Nanobody substitutions against holo-[acyl-carrier-protein] synthase

The target is holo-[acyl-carrier-protein] synthase from Bacillales.

Target sequence: MIKGIGLDMIDLERVKQVVEKNPRFIERVLTEKEIKQFEKYEGNRKIEFLAGRFAAKEAYAKANGTGFGKHLSFTDVEILQVEDGRPHVTLPVKSGENVFVSITHTARSAAAQVIIEI

Starting nanobody (VHH), numbered sequentially along the chain: EVQLVESGGGLVQPGGSLRLSCAASGFNFKNYWMSWVRQAPGKGLEWVADIGNIRNEKYYVDSVKGRFTISRDNAKKSLYLQMNSLRAEDTAVYYCARQAGPSLDGDYIDHRGQGTLVTVSS

Structure prediction before any mutation:
């Protein structure tokens, strides 16, 4: 049974501009483990990774039905790349829920979809 | 309702120390980045320090590095600023501030307290 579906798309240039103005943005969005993966990339691929994770976390908040704020922050959601290169939602862990994520990008945009199944 | 209440300000001589405290209520304190900002007489707001919520990452404006230490206690819902080696230019009203969550519209303070006055004078 699908509990919720979320979709989000963001402009890579806007993410780049925010990071340039406030480099602390990265640490406010990404978990420690995500930062370790982020640091393996260079140049524009760092922006693609960050934007993809931002979009995926926004999509998670939509699928969850809560948004971000009092009950959920960006660092409460963790999405790690596993051995086959696919992203997996590793946090939060909720009994009885399966969470699926897909992330893609173009030259200009990153997009992510999250499905929460119960 | 979000409330931030600062305390610990006062009159101190140059070279002295003060510890500011901020009691937070009405929100989940541990989920927010927190800041100290200050306003000197006749001047605008100046950012002083930030502290992160997950790894307690600490950032300071250059003029206070090595002299000030920001800290937090999530169990007590409290933010602190230890100020050492105080100088006359540190004279200001100090505000405890909550940062808005990350957004593509930039970061900004969404709440601040009433402030506590720190006067550094001989």
């Amino acid at each position: 049974m699908i509990k919720g579906i979320g979709l989000d798309m963001i402009d890579l240039e806007r993410v780049k501009q925010v990071v340039e103005k406030n480099p602390r943005f990265i640490e406010r969005v990404l978990t420690e483990k995500e930062i370790k993966q982020f640091e393996k990339y260079e140049g524009n691929r760092k922006i693609e990774f960050l934007a993809g994770r931002f979009a995926a976390k926004e999509a998670y908040a939509k699928a969850n039905g809560t948004g971000f704020g009092k009950h959920l922050s960006f660092t409460d959601v963790e999405i790690l790349q596993v051995e086959d290169g696919r992203p997996h939602v590793t946090l939060p862990v909720k009994s009885g829920e399966n969470v699926f994520v897909s992330i893609t990008h173009t030259a200009r945009s990153a997009a992510a979809q999250v499905i929460i199944e119960i | 309702e979000v409330q931030l209440v600062e305390s610990g300000g006062g009159l101190v001589q140059p070279g002295g120390s003060l510890r500011l405290s901020c009691a937070a209520s009405g929100f989940n304190f541990k989920n927010y980045w927190m800041s100290w900002v200050r306003q000197a007489p006749g001047k605008g707001l100046e950012w002083v320090a930030d502290i992160g919520n997950i790894r307690n990452e600490k950032y300071y404006v250059d003029s206070v590095k090595g002299r000030f230490t920001i800290s937090r206690d999530n169990a007590k819902k409290s933010l602190y600023l230890q100020m050492n080696s105080l100088r006359a230019e540190d004279t200001a009203v100090y505000y405890c501030a909550r940062q808005a969550g990350p957004s593509l519209d930039g970061d900004y303070i969404d709440h601040r307290g009433q402030g506590t006055l720190v006067t550094v004078s001989s």

All structures and outcomes here are computed rather than measured, with each effect drawn from a comparison of predicted complexes.

1. Tyr59Asn, in CDR2, reduces predicted binding relative to the starting design, which remains the running best. The binder's Tyr59 lies against Arg24 on a target helix, and with asparagine there the nanobody cannot be placed confidently. An aromatic ring offers a broad face to an arginine side chain, which the short amide probably cannot replace.

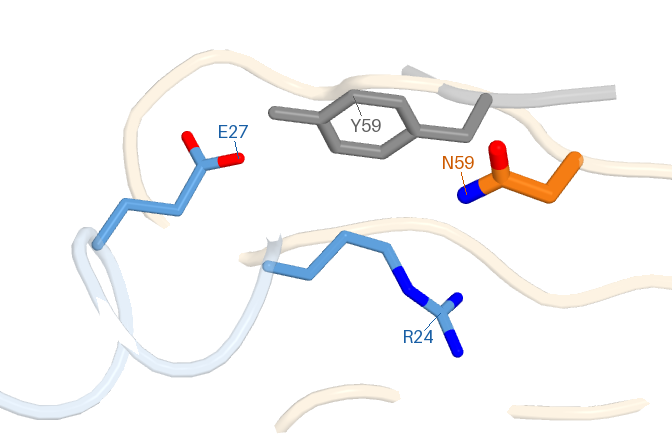
Tyr59Asn with target Arg24 and Glu27, showing the old side chain in gray, the new one in orange and the target residues in blue. Each close-up shows one of several predicted models, with close polar atoms joined by dashes; the discussion ignores those that don't recur across predictions.

2. With Ser103Met, in CDR3, predicted binding is reduced, and serine stays. Ser103 only grazes target Val18 and Phe25. Methionine might seem a good match for these nonpolar neighbours, but the design yields no reliable pose. The longer side chain may crowd the site or alter the loop, though there are no modelled contacts to confirm either.

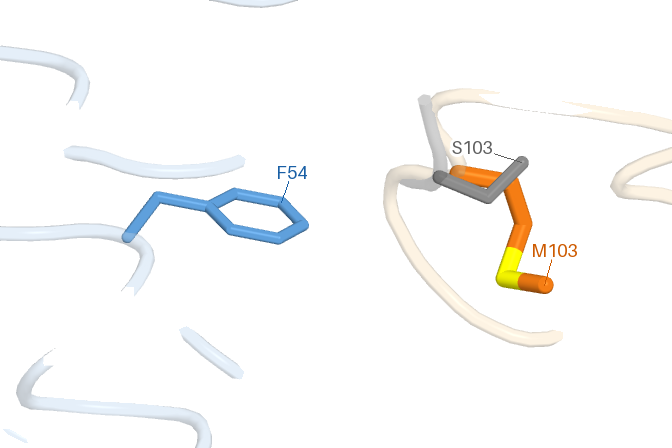
Ser103Met, shown with target Phe54.

3. Leu104Gly, also in CDR3, reduces predicted binding and is dropped. The leucine rests in a hydrophobic patch formed by target Ile10, Val15, Val18, Phe25 and Phe54. Glycine has no side chain to cover this surface, and the placement of the nanobody becomes uncertain. Lost nonpolar burial is the likely cause, perhaps along with a more flexible loop.

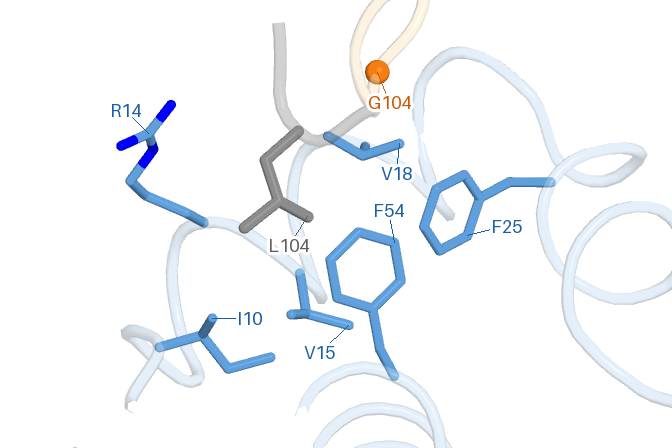
Leu104Gly laid onto the earlier design's pose, with target Ile10, Arg14, Val15, Val18, Phe25 and Phe54.

4. Gly101Pro, in CDR3, improves predicted binding, and this design becomes the running best. Where glycine only brushes target Arg28, the proline ring sits against Phe68 in a target loop. Proline offers a compact nonpolar surface to the aromatic ring and also restricts the backbone, so the gain may come from the new contact, a better-defined CDR3 shape, or both.

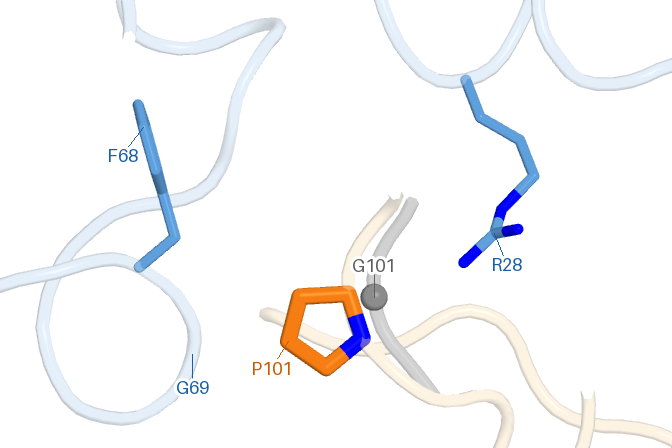
Gly101Pro, shown with target Arg28, Phe68 and Gly69.

5. With Gln99Leu, near the start of CDR3, predicted binding is improved, making Gln99Leu/Gly101Pro the running best. Glutamine lies against target Arg28 and hydrogen bonds to it, while leucine keeps only the packing. Elsewhere, binder Asp107 gains a hydrogen bond to target Asn22 and contact with Arg28, and binder Asp105 recovers the salt bridge to target Arg14 seen in the starting design. Leucine may help the loop settle in a way that outweighs the lost bond.

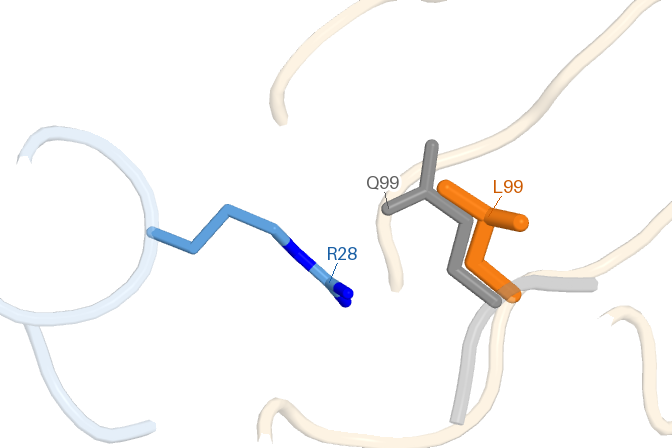
Gln99Leu beside target Arg28.

6. Trp33Asn, in CDR1, greatly reduces predicted binding, so tryptophan is kept. Its indole lies against target Glu27 and Arg28, whereas asparagine scarcely reaches Arg28. A contact gained between the binder's framework Trp47 and target Arg24 does not compensate. Although Glu27 and Arg28 are charged, their side chains have nonpolar stretches, and a large flat ring appears well suited to covering them.

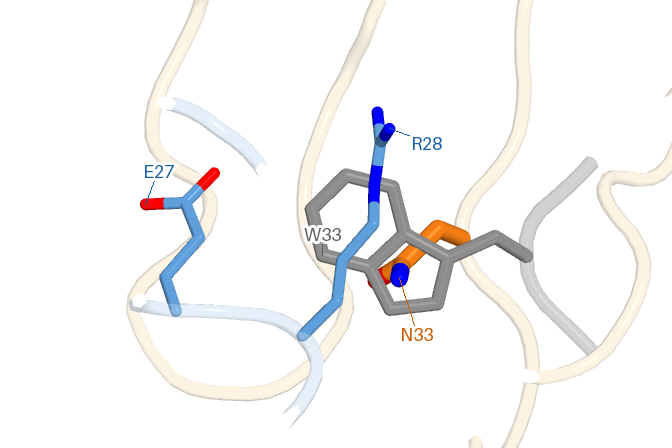
Trp33Asn, shown with target Glu27 and Arg28.

7. Asn31Leu, in CDR1, leaves predicted binding essentially unchanged and is not carried forward. Asparagine hydrogen bonds to the backbone of target Gly69, while leucine instead leans on His71 in the same target loop. Exchanging a polar bond for side-chain packing seems to be a roughly even trade here.

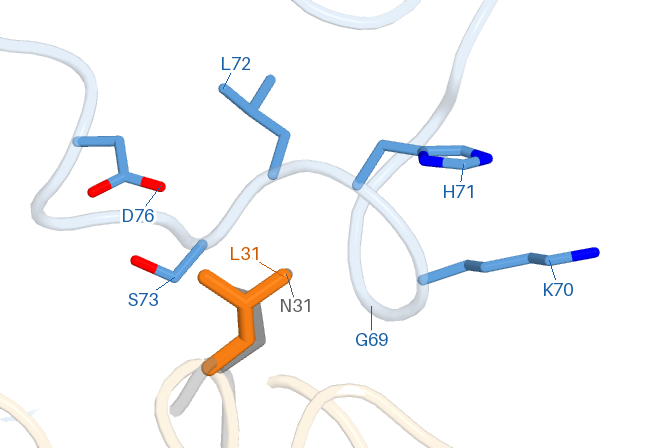
Asn31Leu with target Gly69, Lys70, His71, Leu72, Ser73 and Asp76.

8. With Pro101Tyr, in CDR3, predicted binding is greatly reduced, and the running best keeps its proline. Tyrosine still meets target Phe68, but binder Tyr32 loses its contact with the adjacent target Gly69. Touching Phe68 is evidently not enough. The bulky ring may disturb the fit of CDR1 nearby, and the backbone restraint of proline is also gone.

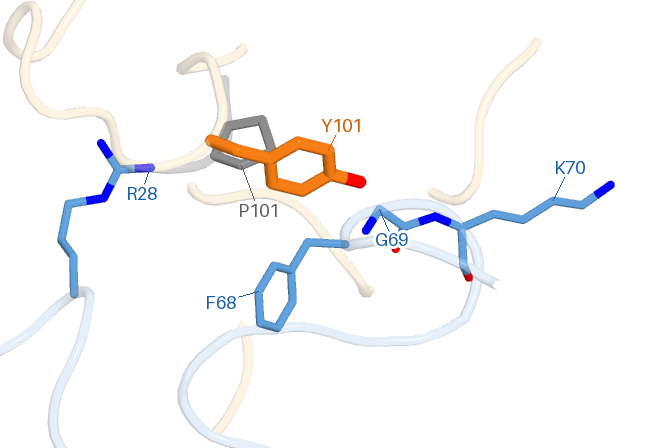
Pro101Tyr, shown with target Arg28, Phe68, Gly69 and Lys70.

9. Pro102Gly, in CDR3, sharply reduces predicted binding and is discarded. Pro102 nestles among target Phe25, Arg28, Val29 and Phe74, a largely hydrophobic group of helical residues. With glycine, no dependable arrangement of the complex emerges. The substitution removes the ring that fills this site and frees the backbone at the same time, and either change could contribute.

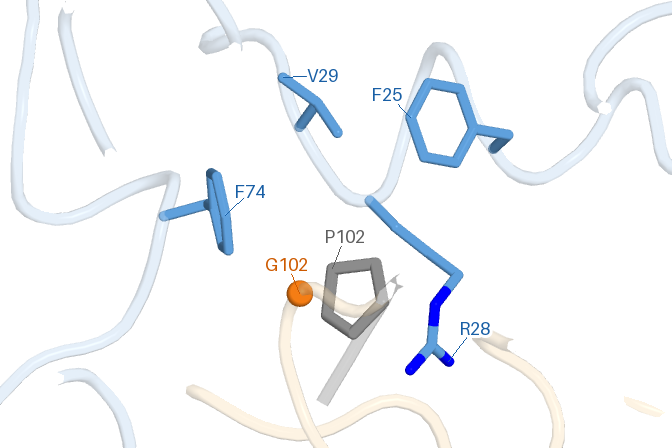
Pro102Gly with target Phe25, Arg28, Val29 and Phe74.

10. Leu99Asp, in CDR3, greatly reduces predicted binding, so leucine stays. Aspartate keeps contact with target Arg28 and adds a salt bridge to it. However, binder Asp107 loses its own salt bridge and packing with Arg28, as well as its hydrogen bond to target Asn22. New contacts from binder Tyr32, Trp47 and Tyr59 to target Lys70, Arg24 and Glu27, respectively, do not offset this. The two aspartates plausibly compete for one arginine, so an attractive new pair displaces a more useful network.

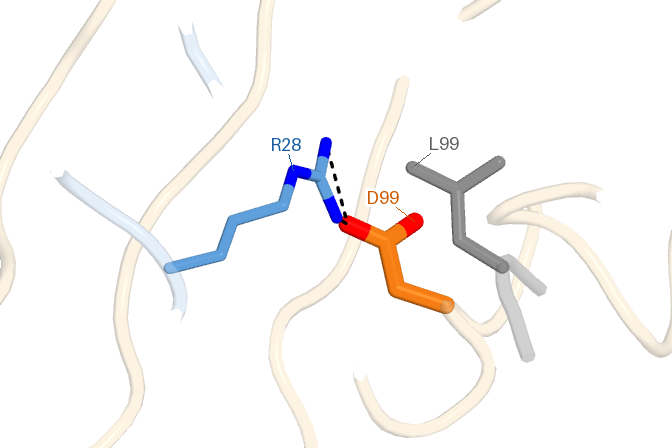
Leu99Asp beside target Arg28.

11. With Pro102Val, predicted binding is reduced, and the running best stands. Valine reaches the same target residues as proline, namely Phe25, Arg28, Val29 and Phe74, but further along CDR3 the binder's Leu104 loses contact with target Val15. A small hydrophobic side chain can apparently occupy the site, which would explain why valine costs less than glycine. Proline may also be positioning the rest of the loop.

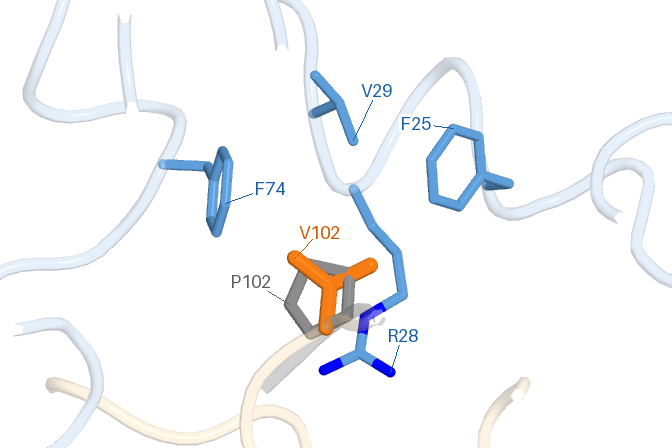
Pro102Val, shown with target Phe25, Arg28, Val29 and Phe74.

12. Asp105Glu, in CDR3, leaves predicted binding about unchanged, and aspartate is retained. Both acids form a salt bridge with Arg14 on a target helix. The long, flexible arginine can presumably accommodate the extra methylene group of glutamate, so the charge pair survives with no clear gain or cost.

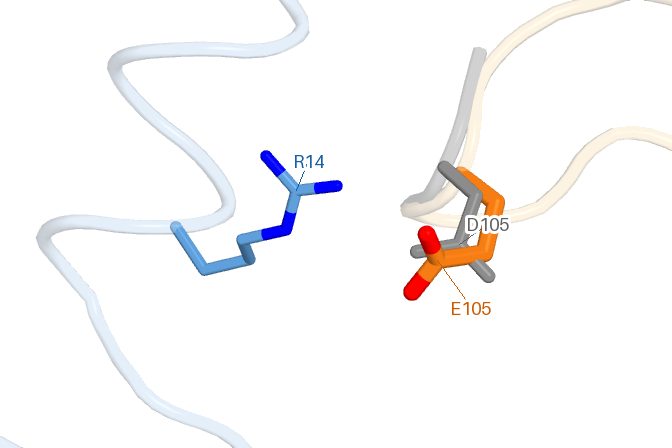
Asp105Glu beside target Arg14.

13. Lys30Arg, in CDR1, improves predicted binding and joins Gln99Leu/Gly101Pro in the running best. Lysine has no consistent contact with the target, whereas arginine forms a salt bridge with Asp76 on a target helix. Since both side chains are positive, the benefit probably comes from geometry: the guanidinium group reaches a little further and offers more ways to hydrogen bond with a carboxylate.

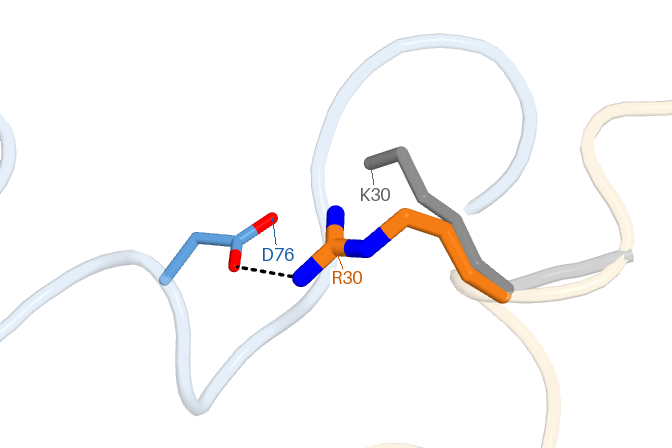
Lys30Arg beside target Asp76.

14. With Tyr32Ser, in CDR1, predicted binding is reduced, so tyrosine stays. It rests on target Gly69 and hydrogen bonds to the backbone of target Lys70, while serine makes no lasting contact. Binder Asn31 also loses its bonds to the backbone of those two residues, and binder Arg30 loses its salt bridge to target Asp76. Asn31 bonds to Asp76 instead, and binder Asn53 and Ile54 engage target Thr75. The tyrosine seems to hold its CDR1 neighbours in the more favorable arrangement.

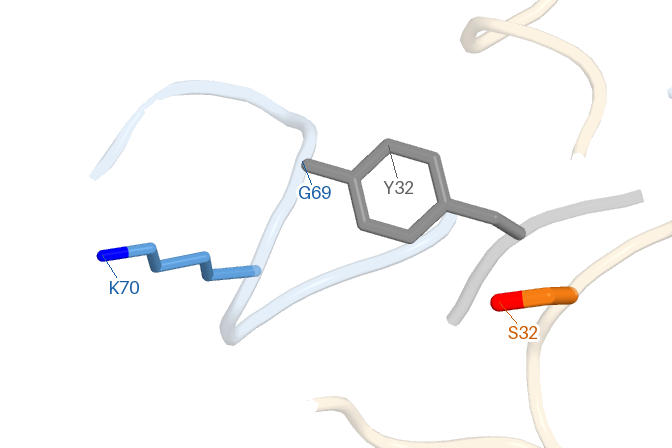
Tyr32Ser, shown with target Gly69 and Lys70.

15. Pro101Glu, in CDR3, strongly reduces predicted binding and is not kept. Glutamate retains contact with target Phe68, reaches Ser73 and hydrogen bonds to the backbone of Phe74. Binder Tyr32 also gains a bond to the target Gly69 backbone, and binder Leu104 meets target Val18. Against this, binder Arg30 loses its salt bridge to target Asp76, and binder Asn31 loses its bond to Gly69 and contact with Ser73. As with tyrosine here, a larger residue without proline's restraint appears to unsettle CDR1, and partly burying a charge may add to the cost.

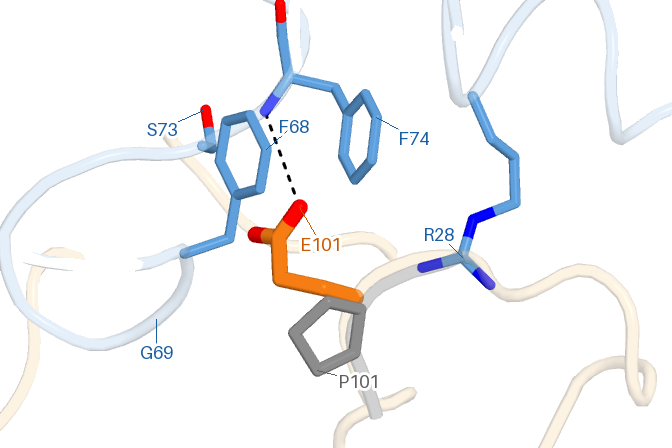
Pro101Glu with target Arg28, Phe68, Gly69, Ser73 and Phe74.

16. With Pro102Asp, in CDR3, predicted binding is greatly reduced, and proline is retained. Its fit among target Phe25, Arg28, Val29 and Phe74 gives way to a complex that cannot be modelled with confidence. Even with Arg28 nearby, a carboxylate is probably costly to bury among nonpolar side chains. Together with glycine and valine, this suggests that the position needs hydrophobic bulk and benefits from rigidity.

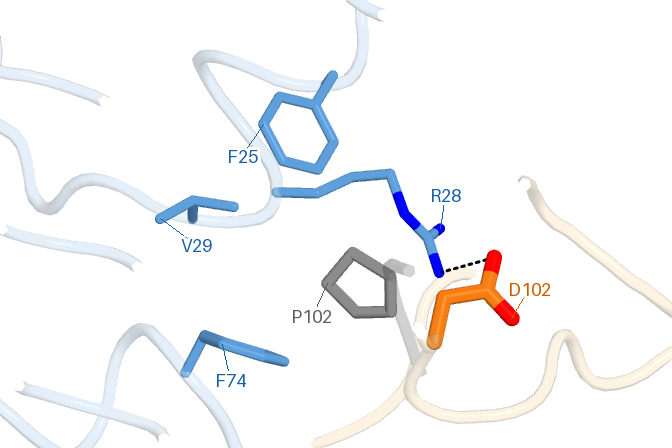
Pro102Asp, shown with target Phe25, Arg28, Val29 and Phe74.

17. Tyr32Asn, in CDR1, reduces predicted binding and is dropped. Asparagine keeps neither the tyrosine's contact with target Gly69 nor its bond to the Lys70 backbone. The binder rearranges as it does with serine: Arg30 lets go of target Asp76, Asn31 switches from the target loop to Asp76, and Asn53 and Ile54 meet target Thr75. The shared pattern suggests that a polar group is insufficient without tyrosine's reach and ring.

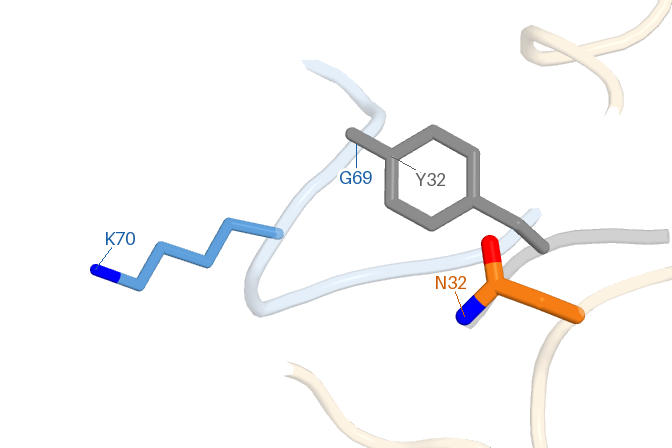
Tyr32Asn with target Gly69 and Lys70.

18. With Asp50Ser, in CDR2, predicted binding is reduced, and the running best stands. Aspartate forms a salt bridge with target Arg24, while the shorter, neutral serine finds no stable partner on the target. Binder Trp47 and Tyr59 also lie against this arginine in the running best, and their rings apparently cannot stand in for an opposite charge.

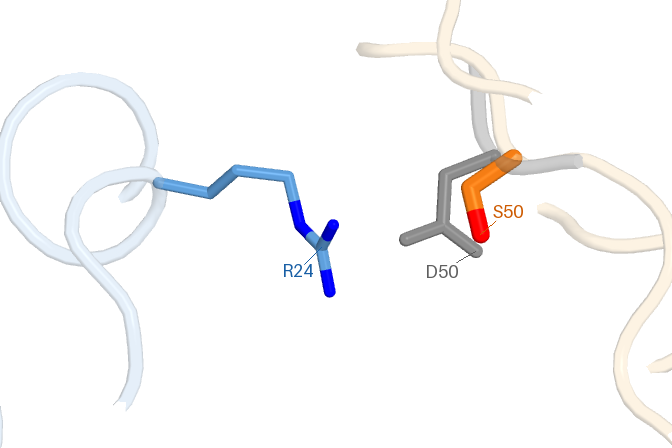
Asp50Ser beside target Arg24.

The best design overall is Lys30Arg/Gln99Leu/Gly101Pro. Its predicted binding is greatly improved over the starting design, and its interface is modelled with moderate confidence.

Final sequence: EVQLVESGGGLVQPGGSLRLSCAASGFNFRNYWMSWVRQAPGKGLEWVADIGNIRNEKYYVDSVKGRFTISRDNAKKSLYLQMNSLRAEDTAVYYCARLAPPSLDGDYIDHRGQGTLVTVSS

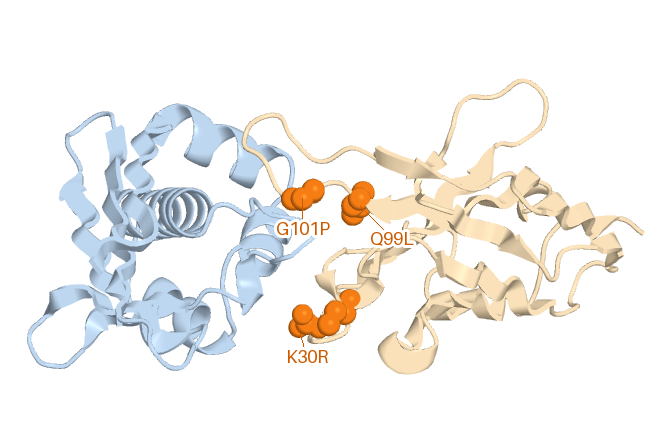
The whole final complex, with the target in pale blue, the binder in pale orange and the side chains that differ from the start as orange spheres.

Against this target, the predictions favor a restrained, nonpolar stretch of CDR3. Binder Pro101 meets target Phe68, Pro102 fills the site around target Phe25, Val29 and Phe74, and Leu104 covers the patch that includes target Ile10, Val15 and Phe54. Every replacement tried for either proline is unfavorable, even when the local contacts survive. Glycine at 104 and methionine at 103 are also disfavored.

Around the target's arginines, the predictions favor packing surfaces and well-placed acids. Target Arg28 is best served by binder Trp33, Leu99 and Asp107, along with a backbone hydrogen bond involving Ala100, and adding an aspartate at 99 is costly. Target Arg24 is best matched by an acid at binder position 50 and an aromatic ring at 59. Target Arg14 accepts either aspartate or glutamate at 105.

In CDR1, the predictions favor arginine at 30 to reach target Asp76 and tyrosine at 32 to engage target Gly69 and Lys70, while 31 tolerates asparagine or leucine. They argue against shrinking the binder's aromatics at 32, 33 and 59 to small polar residues, and against adding a contact at the expense of those its neighbours already make.